Reading the interface of a minibinder against a bacterial deaminase-reductase

The starting design is a helical minibinder of 80 residues with no confidently predicted position on its target, a Myxococcia protein containing a bacterial bifunctional deaminase-reductase C-terminal domain. All structures and outcomes here are computed predictions, and binding has not been measured.

Target: MAASLVELSDAASVDRAARALFGSPLDTRPAVSHSTAVWRAAEDEPVTSIRINEYSPKSDLDFLALHMARARADGIIITGKILREEPTLTYDLRADPRWGDALMEWRERGWGLCDPPWLLILTSGRDLDFGHPIFHGWVRPVIFTTDRAATRKLAAAPCPVISDAAPDIRRAIQHLQVARECECVSIETGASTARTLYESPMVVRELLASVYLEPELDERAQGAPLVKLSEARRMFRSETSATHREKGQHWSFHRLRR

Starting binder: MSLVQRVLKEFKKEVLEQTGEIVPNETLYLVVELIWATGDFIEAGGGSAEDAFQKFKKEFPELTEDIVNLVVDTVYEFFN

A model of the two together, with the target as the first chain:
């Protein structure tokens, strides 16, 4: 019986799956990689991020693609919004038995990454619960926030709290690169936060885009616009992709590299 | 090693050797921005390292000209 693309046994199977998924291997660790699931209403419109909720299309392939990006990363950036929306989220690569051990092997043996990644939480500090599993699990959290929030709201944080006068995604990346010496930062924020990364100077070296190809997307699953694919293609020097059908729905998985 | 990390490593090494000082993080944040700006300039066909230096010494006034020159030269050396 042929194993499905998401049932992975070792580092070699991860390499084969990445090649099948993206049309090329994930054979480098770019300085900044953006992972996002997107949809567009028309070919000439900006792609819209797909929200994570009950109305969004579900794809095991998209979920695997996201975990491959995490497995290569020394640092991962999320917003405080995701913690409020997903109170049980752990970021532990081993949580999914279909690929967890294989991804850990790929990370450790393939890339020499023996430490968990930093998980940078870009936040205003509003309603942040230090009981959240990410503060007590595998990843190394760090809070990146305003001077005011660092002083007034987050004194009891069980992790480093970095204050910044005007925190944004670019400064968050700079912190990981400078203070945490991250070689590969994976951006997992929504489009509204990530959009400035596509302006000059462009810091995104890789875009891993999971493109939902169906003509309709529930309005409640539609997030913020990010970029037109034609513009993204001009910003990046190469593109590979592969199209897949999963549970009657069509997706393409793109690796754009600069 | 990424372009950013290669340039940061060399930059910190050169500053430490020349001055004995540890570069503050706020300065390094500006250096990272300069690394990206210089990379964009090269990719756009913008010119030589001297052209980049003349442009960016004006755009990064918080950095000394010596720092701008060192970072730009290092980016040109490592850029590919």
């Amino acid at each position: 019986m042929a194993a499905s693309l998401v049932e992975l046994s070792d580092a070699a199977s991860v390499d084969r799956a990445a090649r099948a998924l993206f049309g090329s291997p994930l054979d480098t660790r770019p300085a900044v990689s953006h992972s996002t699931a997107v949809w567009r209403a028309a070919e000439d419109e900006p792609v819209t991020s797909i929200r994570i909720n009950e109305y969004s299309p579900k794809s095991d392939l998209d979920f695997l693609a996201l975990h491959m990006a995490r497995a290569r990363a020394d640092g991962i950036i999320i917003t405080g919004k995701i913690l409020r929306e997903e109170p049980t989220l752990t970021y532990d690569l081993r949580a999914d038995p279909r690929w967890g051990d294989a991804l850990m092997e790929w990370r450790e043996r393939g890339w020499g990454l023996c430490d968990p990644p930093w998980l940078l939480i870009l936040t205003s500090g509003r309603d942040l619960d230090f009981g959240h599993p990410i503060f007590h699990g595998w990843v190394r959290p760090v809070i990146f926030t305003t001077d005011r929030a660092a002083t007034r709201k987050l004194a009891a944080a069980p992790c480093p709290v970095i204050s910044d006068a005007a925190p944004d995604i670019r400064r968050a990346i700079q912190h990981l690169q400078v203070a945490r010496e991250c070689e590969c930062v994976s951006i997992e924020t929504g489009a509204s936060t990530a959009r400035t990364l596509y302006e000059s100077p462009m810091v995104v070296r890789e875009l891993l885009a999971s493109v939902y190809l169906e003509p309709e997307l529930d309005e409640r699953a539609q997030g913020a616009p990010l970029v037109k694919l034609s513009e993204a293609r001009r910003m990046f020097r190469s593109e590979t992709s592969a199209t897949h059908r999963e549970k009657g729905q069509h997706w393409s998985f793109h690796r754009l590299r600069r | 090693m990424s372009l950013v990390q290669r340039v940061l490593k060399e930059f910190k090494k050169e500053v430490l050797e020349q001055t004995g000082e540890i570069v503050p993080n706020e300065t390094l944040y500006l250096v990272v921005e300069l690394i990206w700006a210089t990379g964009d300039f090269i990719e756009a066909g913008g010119g030589s390292a001297e052209d980049a230096f003349q442009k960016f010494k004006k755009e990064f006034p918080e950095l000394t000209e010596d720092i701008v020159n060192l970072v730009v030269d290092t980016v040109y050396e490592f850029f590919n």

Every mutation is in the binder. Each mutant is built on and compared with the current lead, the best design so far.

The first mutant, W36M with D40T, scores below the starting design. Helix 2 gives up an aromatic ring and a negative charge, but neither design docks confidently, so contacts cannot explain the drop.

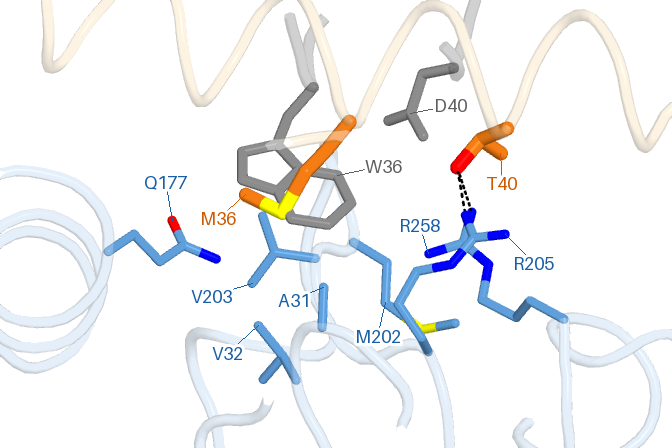
W36M and D40T near target Q177, M202, R205 and R258, with old side chains gray, new ones orange and target residues blue. Dashes in these pictures mark polar contacts in a single prediction; the description keeps to bonds found in a majority of the models.

Together, E26Q, L28V and E43K are predicted to impair binding. Helix 2 loses two acids, gains a base and has a leucine shortened. Its placement remains uncertain, leaving no interactions to compare.

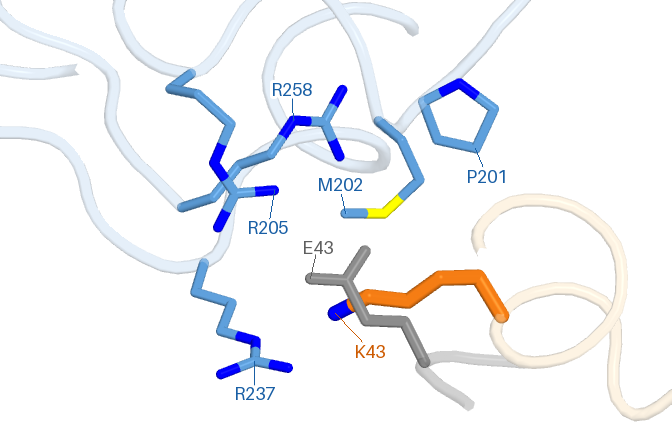
E43K with target P201, M202, R205, R237 and R258.

The combination E21I, E65D and F79Y scores far above the start and becomes the current lead. A confident pose appears, yet loop residue I21 and helix 4 residue D65 make no lasting target contact, and Y79, also in helix 4, only grazes target R205. Their contacts do not explain the gain. Instead, unchanged residues in helix 2 and near the N-terminus form the interface, largely against the target helix that includes R170 through A179.

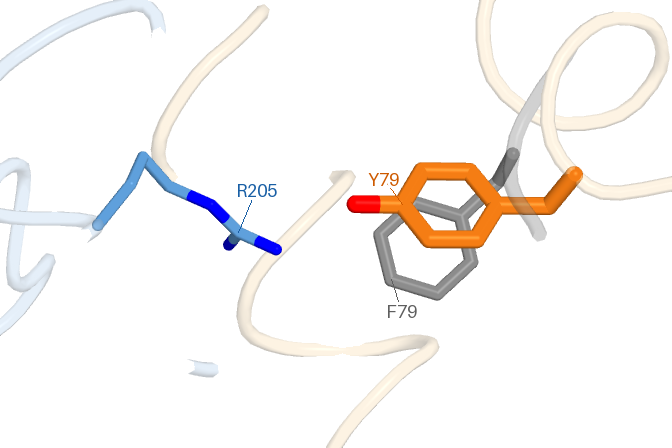
F79Y beside target R205.

With L8K, E26A and A37E, the mutant falls far below the current lead and loses its defined pose. In the lead, L8 in helix 1 rests against target V178, A37 in helix 2 meets target P201, and E26 forms a salt bridge with target R171, though close to the like-charged target D164. Putting charges at nonpolar contacts and deleting an ion pair could each be costly.

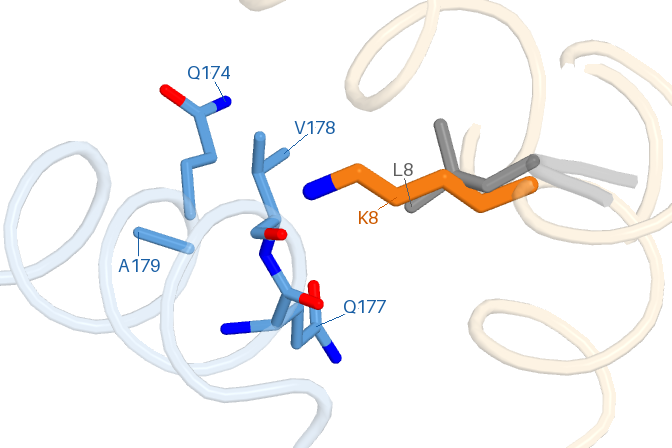
L8K, overlaid on the earlier design's pose, with target Q174, Q177, V178 and A179.

Pairing L8W with W36F is predicted to impair binding severely, and docking again becomes uncertain. Binder W36 normally lies against target R170, I173, Q174, P201 and V203. Phenylalanine may cover this patch less fully, while tryptophan at position 8 may crowd target V178.

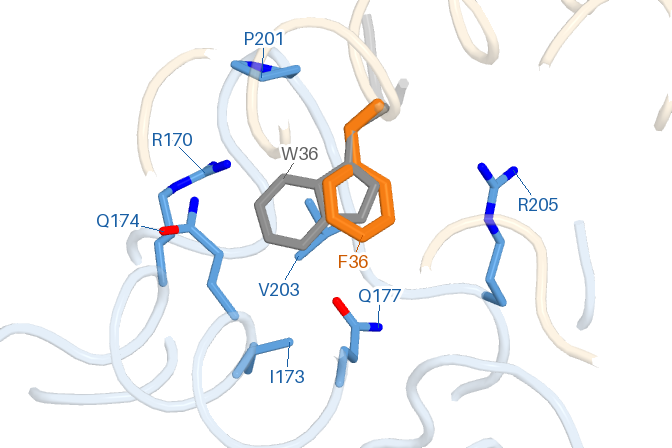
W36F among target R170, I173, Q174, P201 and V203.

V32H, E33S and Y79Q together score about level with the current lead, which stays. In helix 2, H32 retains valine's packing against target Q174, reaches V178 and adds hydrogen bonds to Q174 and Q177. Binder S33 keeps glutamate's hydrogen bond to target Q174 but loses its salt bridge to R170. Binder Q79 no longer brushes the target, and V4 and L8 lose their packing. Gains and losses may cancel.

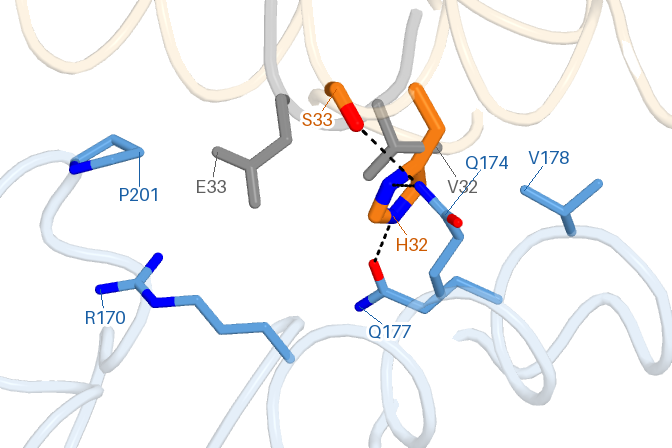
V32H and E33S with target R170, Q174, Q177 and V178.

A large predicted impairment follows S2H, V4S and V32T, with no reliable pose remaining. In the lead, S2 in the N-terminal loop hydrogen bonds to target E183, using its backbone as well. Binder V4 in helix 1 leans on target Q177, and V32 on target Q174. Making both valines polar may weaken that packing, and histidine may fit poorly in serine's place.

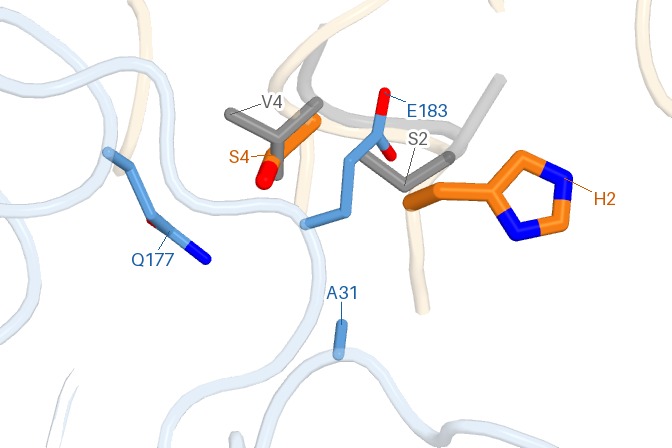
S2H and V4S, overlaid on the earlier design's pose, with target A31, Q177 and E183.

N25E, A44S and N69R are predicted to improve binding, and all three are carried forward. In helix 2, E25 lightly touches target V178 and A179, where asparagine had no steady partner, while S44 loses alanine's glancing contact with target R237. Position 69 in helix 4 stays off the interface. These small differences offer no clear reason for the gain.

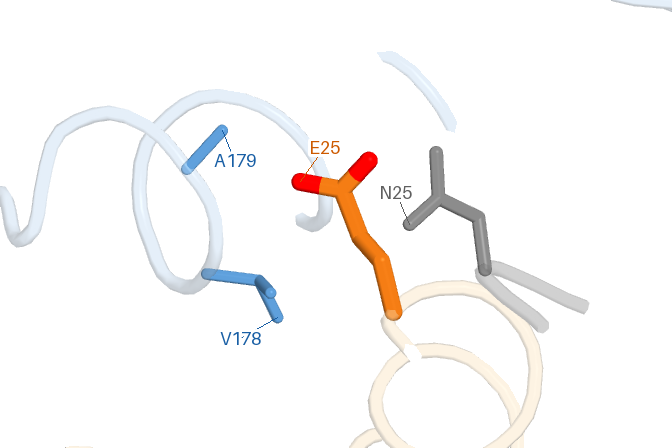
N25E beside target V178 and A179.

The mutant carrying E33D, D66K and T74I scores far below the current lead. The shorter D33 still hydrogen bonds to target Q174 but loses the packing there and the salt bridge to R170. Binder W36 shifts from target R170 toward A31 and R205, and Y29 leaves target R171. Positions 66 and 74 in helix 4 make no steady contact before or after. The earlier mutant with S33 also lacked the salt bridge and held level, so the wider rearrangement is a likelier explanation.

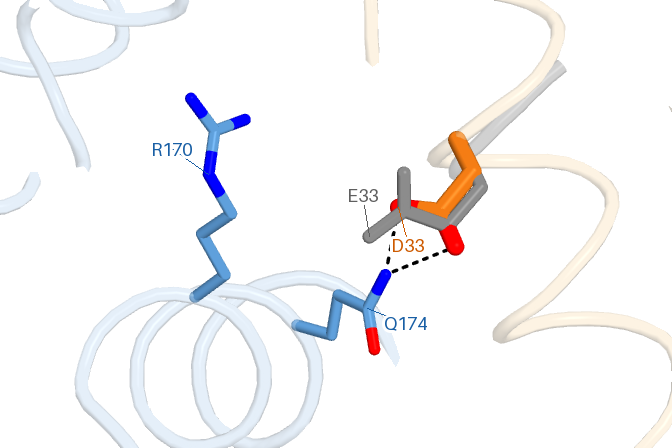
E33D with target R170 and Q174.

Combining S2H, Y29T and E43Y is predicted to impair binding. Binder Y29 in helix 2 spreads across target R171, Q174, H175 and V178 and hydrogen bonds to H175, whereas threonine reaches only Q174. Binder Y43 trades glutamate's salt bridges with target R205 and R258 for packing on P201, M202 and M235 and a hydrogen bond to the R234 backbone. Binder H2 lies against target R29 and E183 without serine's hydrogen bonds, and D40 loses its salt bridge to target R258. The new contacts, including a salt bridge from binder K12 to target E181, apparently fail to compensate.

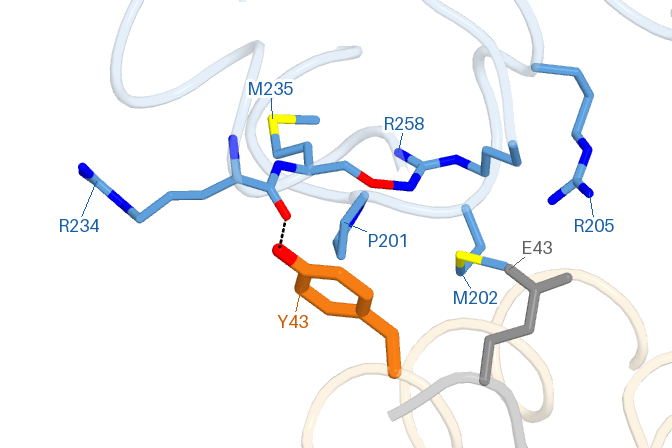
E43Y with target M202, R205, R234, M235 and R258.

E10K with E33S scores above the current lead and replaces it. Position 10 in helix 1 has no steady target contact with either charge. Binder S33 keeps the hydrogen bond to target Q174 while giving up the packing there and the R170 salt bridge. That ion pair therefore looks dispensable, although lost contacts do not explain a gain, and neither mutation can be credited alone.

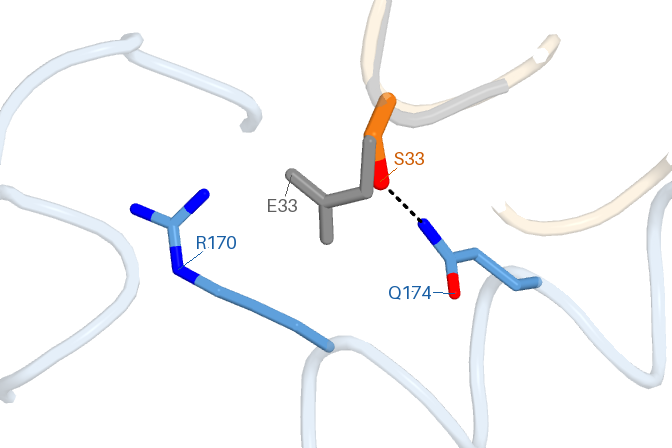
E33S with target R170 and Q174.

S2H, V32T and W36I drop the score far below the current lead and leave the pose unresolved. They alter the hydrogen bonding to target E183, the valine against target Q174 and the ring spanning target R170 to V203. Branched isoleucine probably cannot reproduce tryptophan's flat surface. An earlier S2H mutant did keep a pose, so histidine there does not always undo docking.

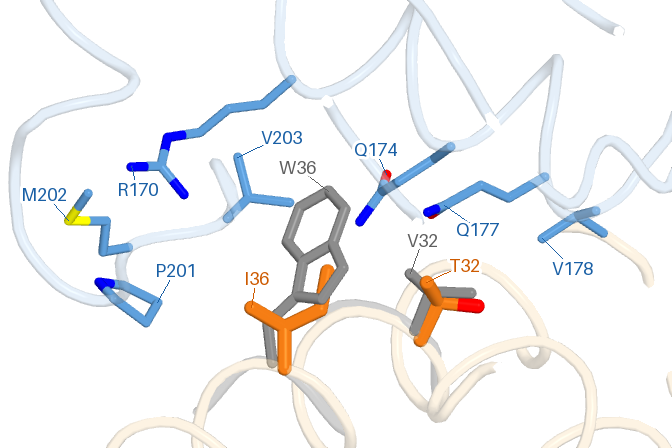
W36I and V32T with target R170, Q174, Q177, P201 and V203.

D51E with N80Q leaves predicted binding essentially unchanged, and the lead stands. Each side chain grows by a methylene while keeping its chemistry. Neither site, in helix 3 and at the C-terminus respectively, contacts the target steadily, which fits the neutral outcome.

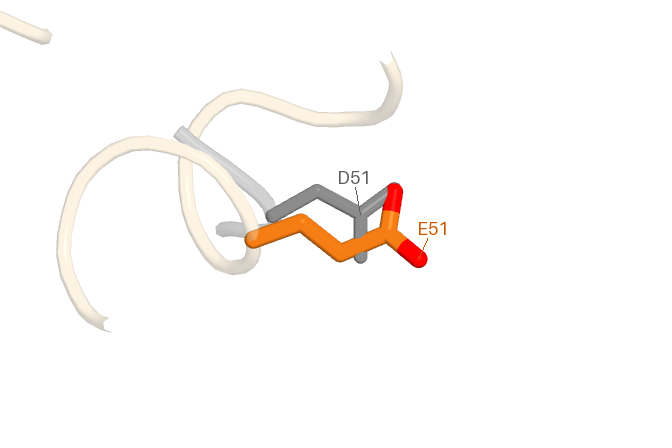
D51E, with no target residue close enough to draw.

For L8Q, E25N and E26G, the prediction is a large impairment of binding. Binder Q8 grazes target Q177 and V178 as leucine did, and N25 keeps only a light touch on target V178. Binder G26 loses the salt bridge to target R171, and glycine may also loosen helix 2. Nearer the N-terminus, S2 loses its backbone hydrogen bond to target E183, while V4 loses its packing and Q5 its hydrogen bond at target Q177.

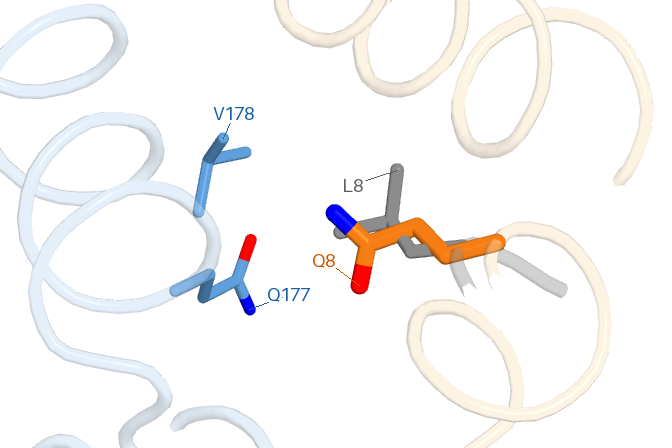
L8Q beside target Q177 and V178.

The mutant with S2W, L28W and Y29R scores far below the current lead. Binder W2 exchanges the hydrogen bonds to target E183 for contact with P30, and W28 in helix 2 meets target V178 as leucine did. Binder R29 still lies against target Q174 and gains a salt bridge to D164, but it sits near the like-charged R171 and lacks tyrosine's contacts with H175 and V178. Repulsion and reduced coverage plausibly outweigh the new ion pair.

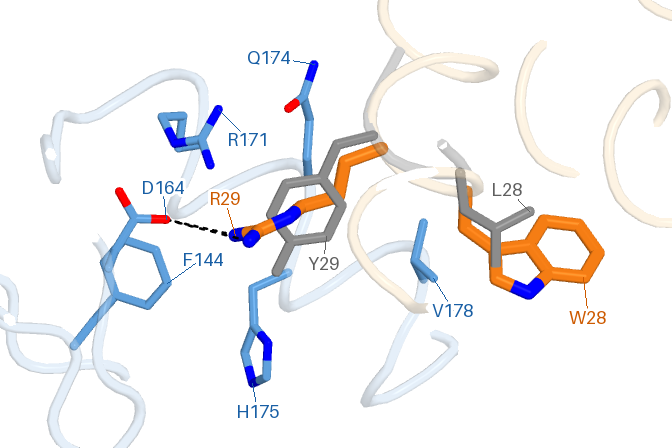
Y29R and L28W with target D164, R171, Q174, H175 and V178.

The best design carries E10K, E21I, N25E, E33S, A44S, E65D, N69R and F79Y. It scores far above the start and has a confidently predicted interface.

Final binder: MSLVQRVLKKFKKEVLEQTGIIVPEETLYLVVSLIWATGDFIESGGGSAEDAFQKFKKEFPELTDDIVRLVVDTVYEFYN

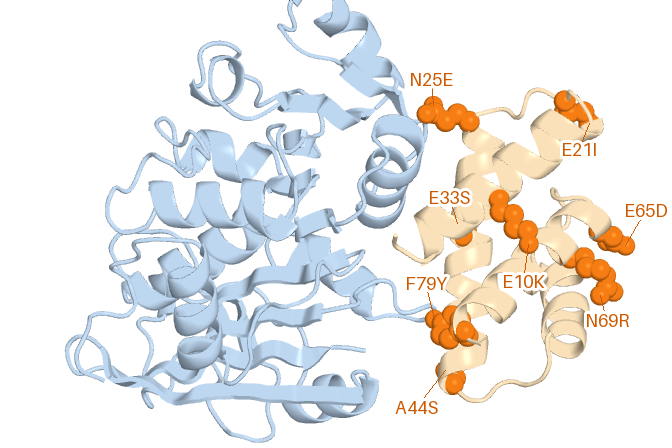
The final complex, with the target pale blue, the binder pale orange and side chains that differ from the start as orange spheres.

The predictions favor a binder that lays helix 2 against the target helix around Q174. Tyrosine at position 29 and tryptophan at 36 supply broad aromatic surfaces, with L28 against target V178 and V32 against target Q174. Serine suffices at 33 for hydrogen bonding to that glutamine. Acids at 26, 40 and 43 complement target R171, R258 and R205. At the N-terminus, the favored arrangement has a small hydrogen-bonding S2 at target E183, a nonpolar V4 on target Q177, Q5 bonding to the backbone of target Q177 and C182, and leucine retained at 8.

The predictions argue against shrinking either aromatic residue, placing positive charge near target R171, removing the acids at 26, 40 or 43, or adding bulk at position 2. Because the mutations were all tested in groups, these preferences are inferences, and the improving mutants owe their gains to effects that direct contacts leave largely unexplained.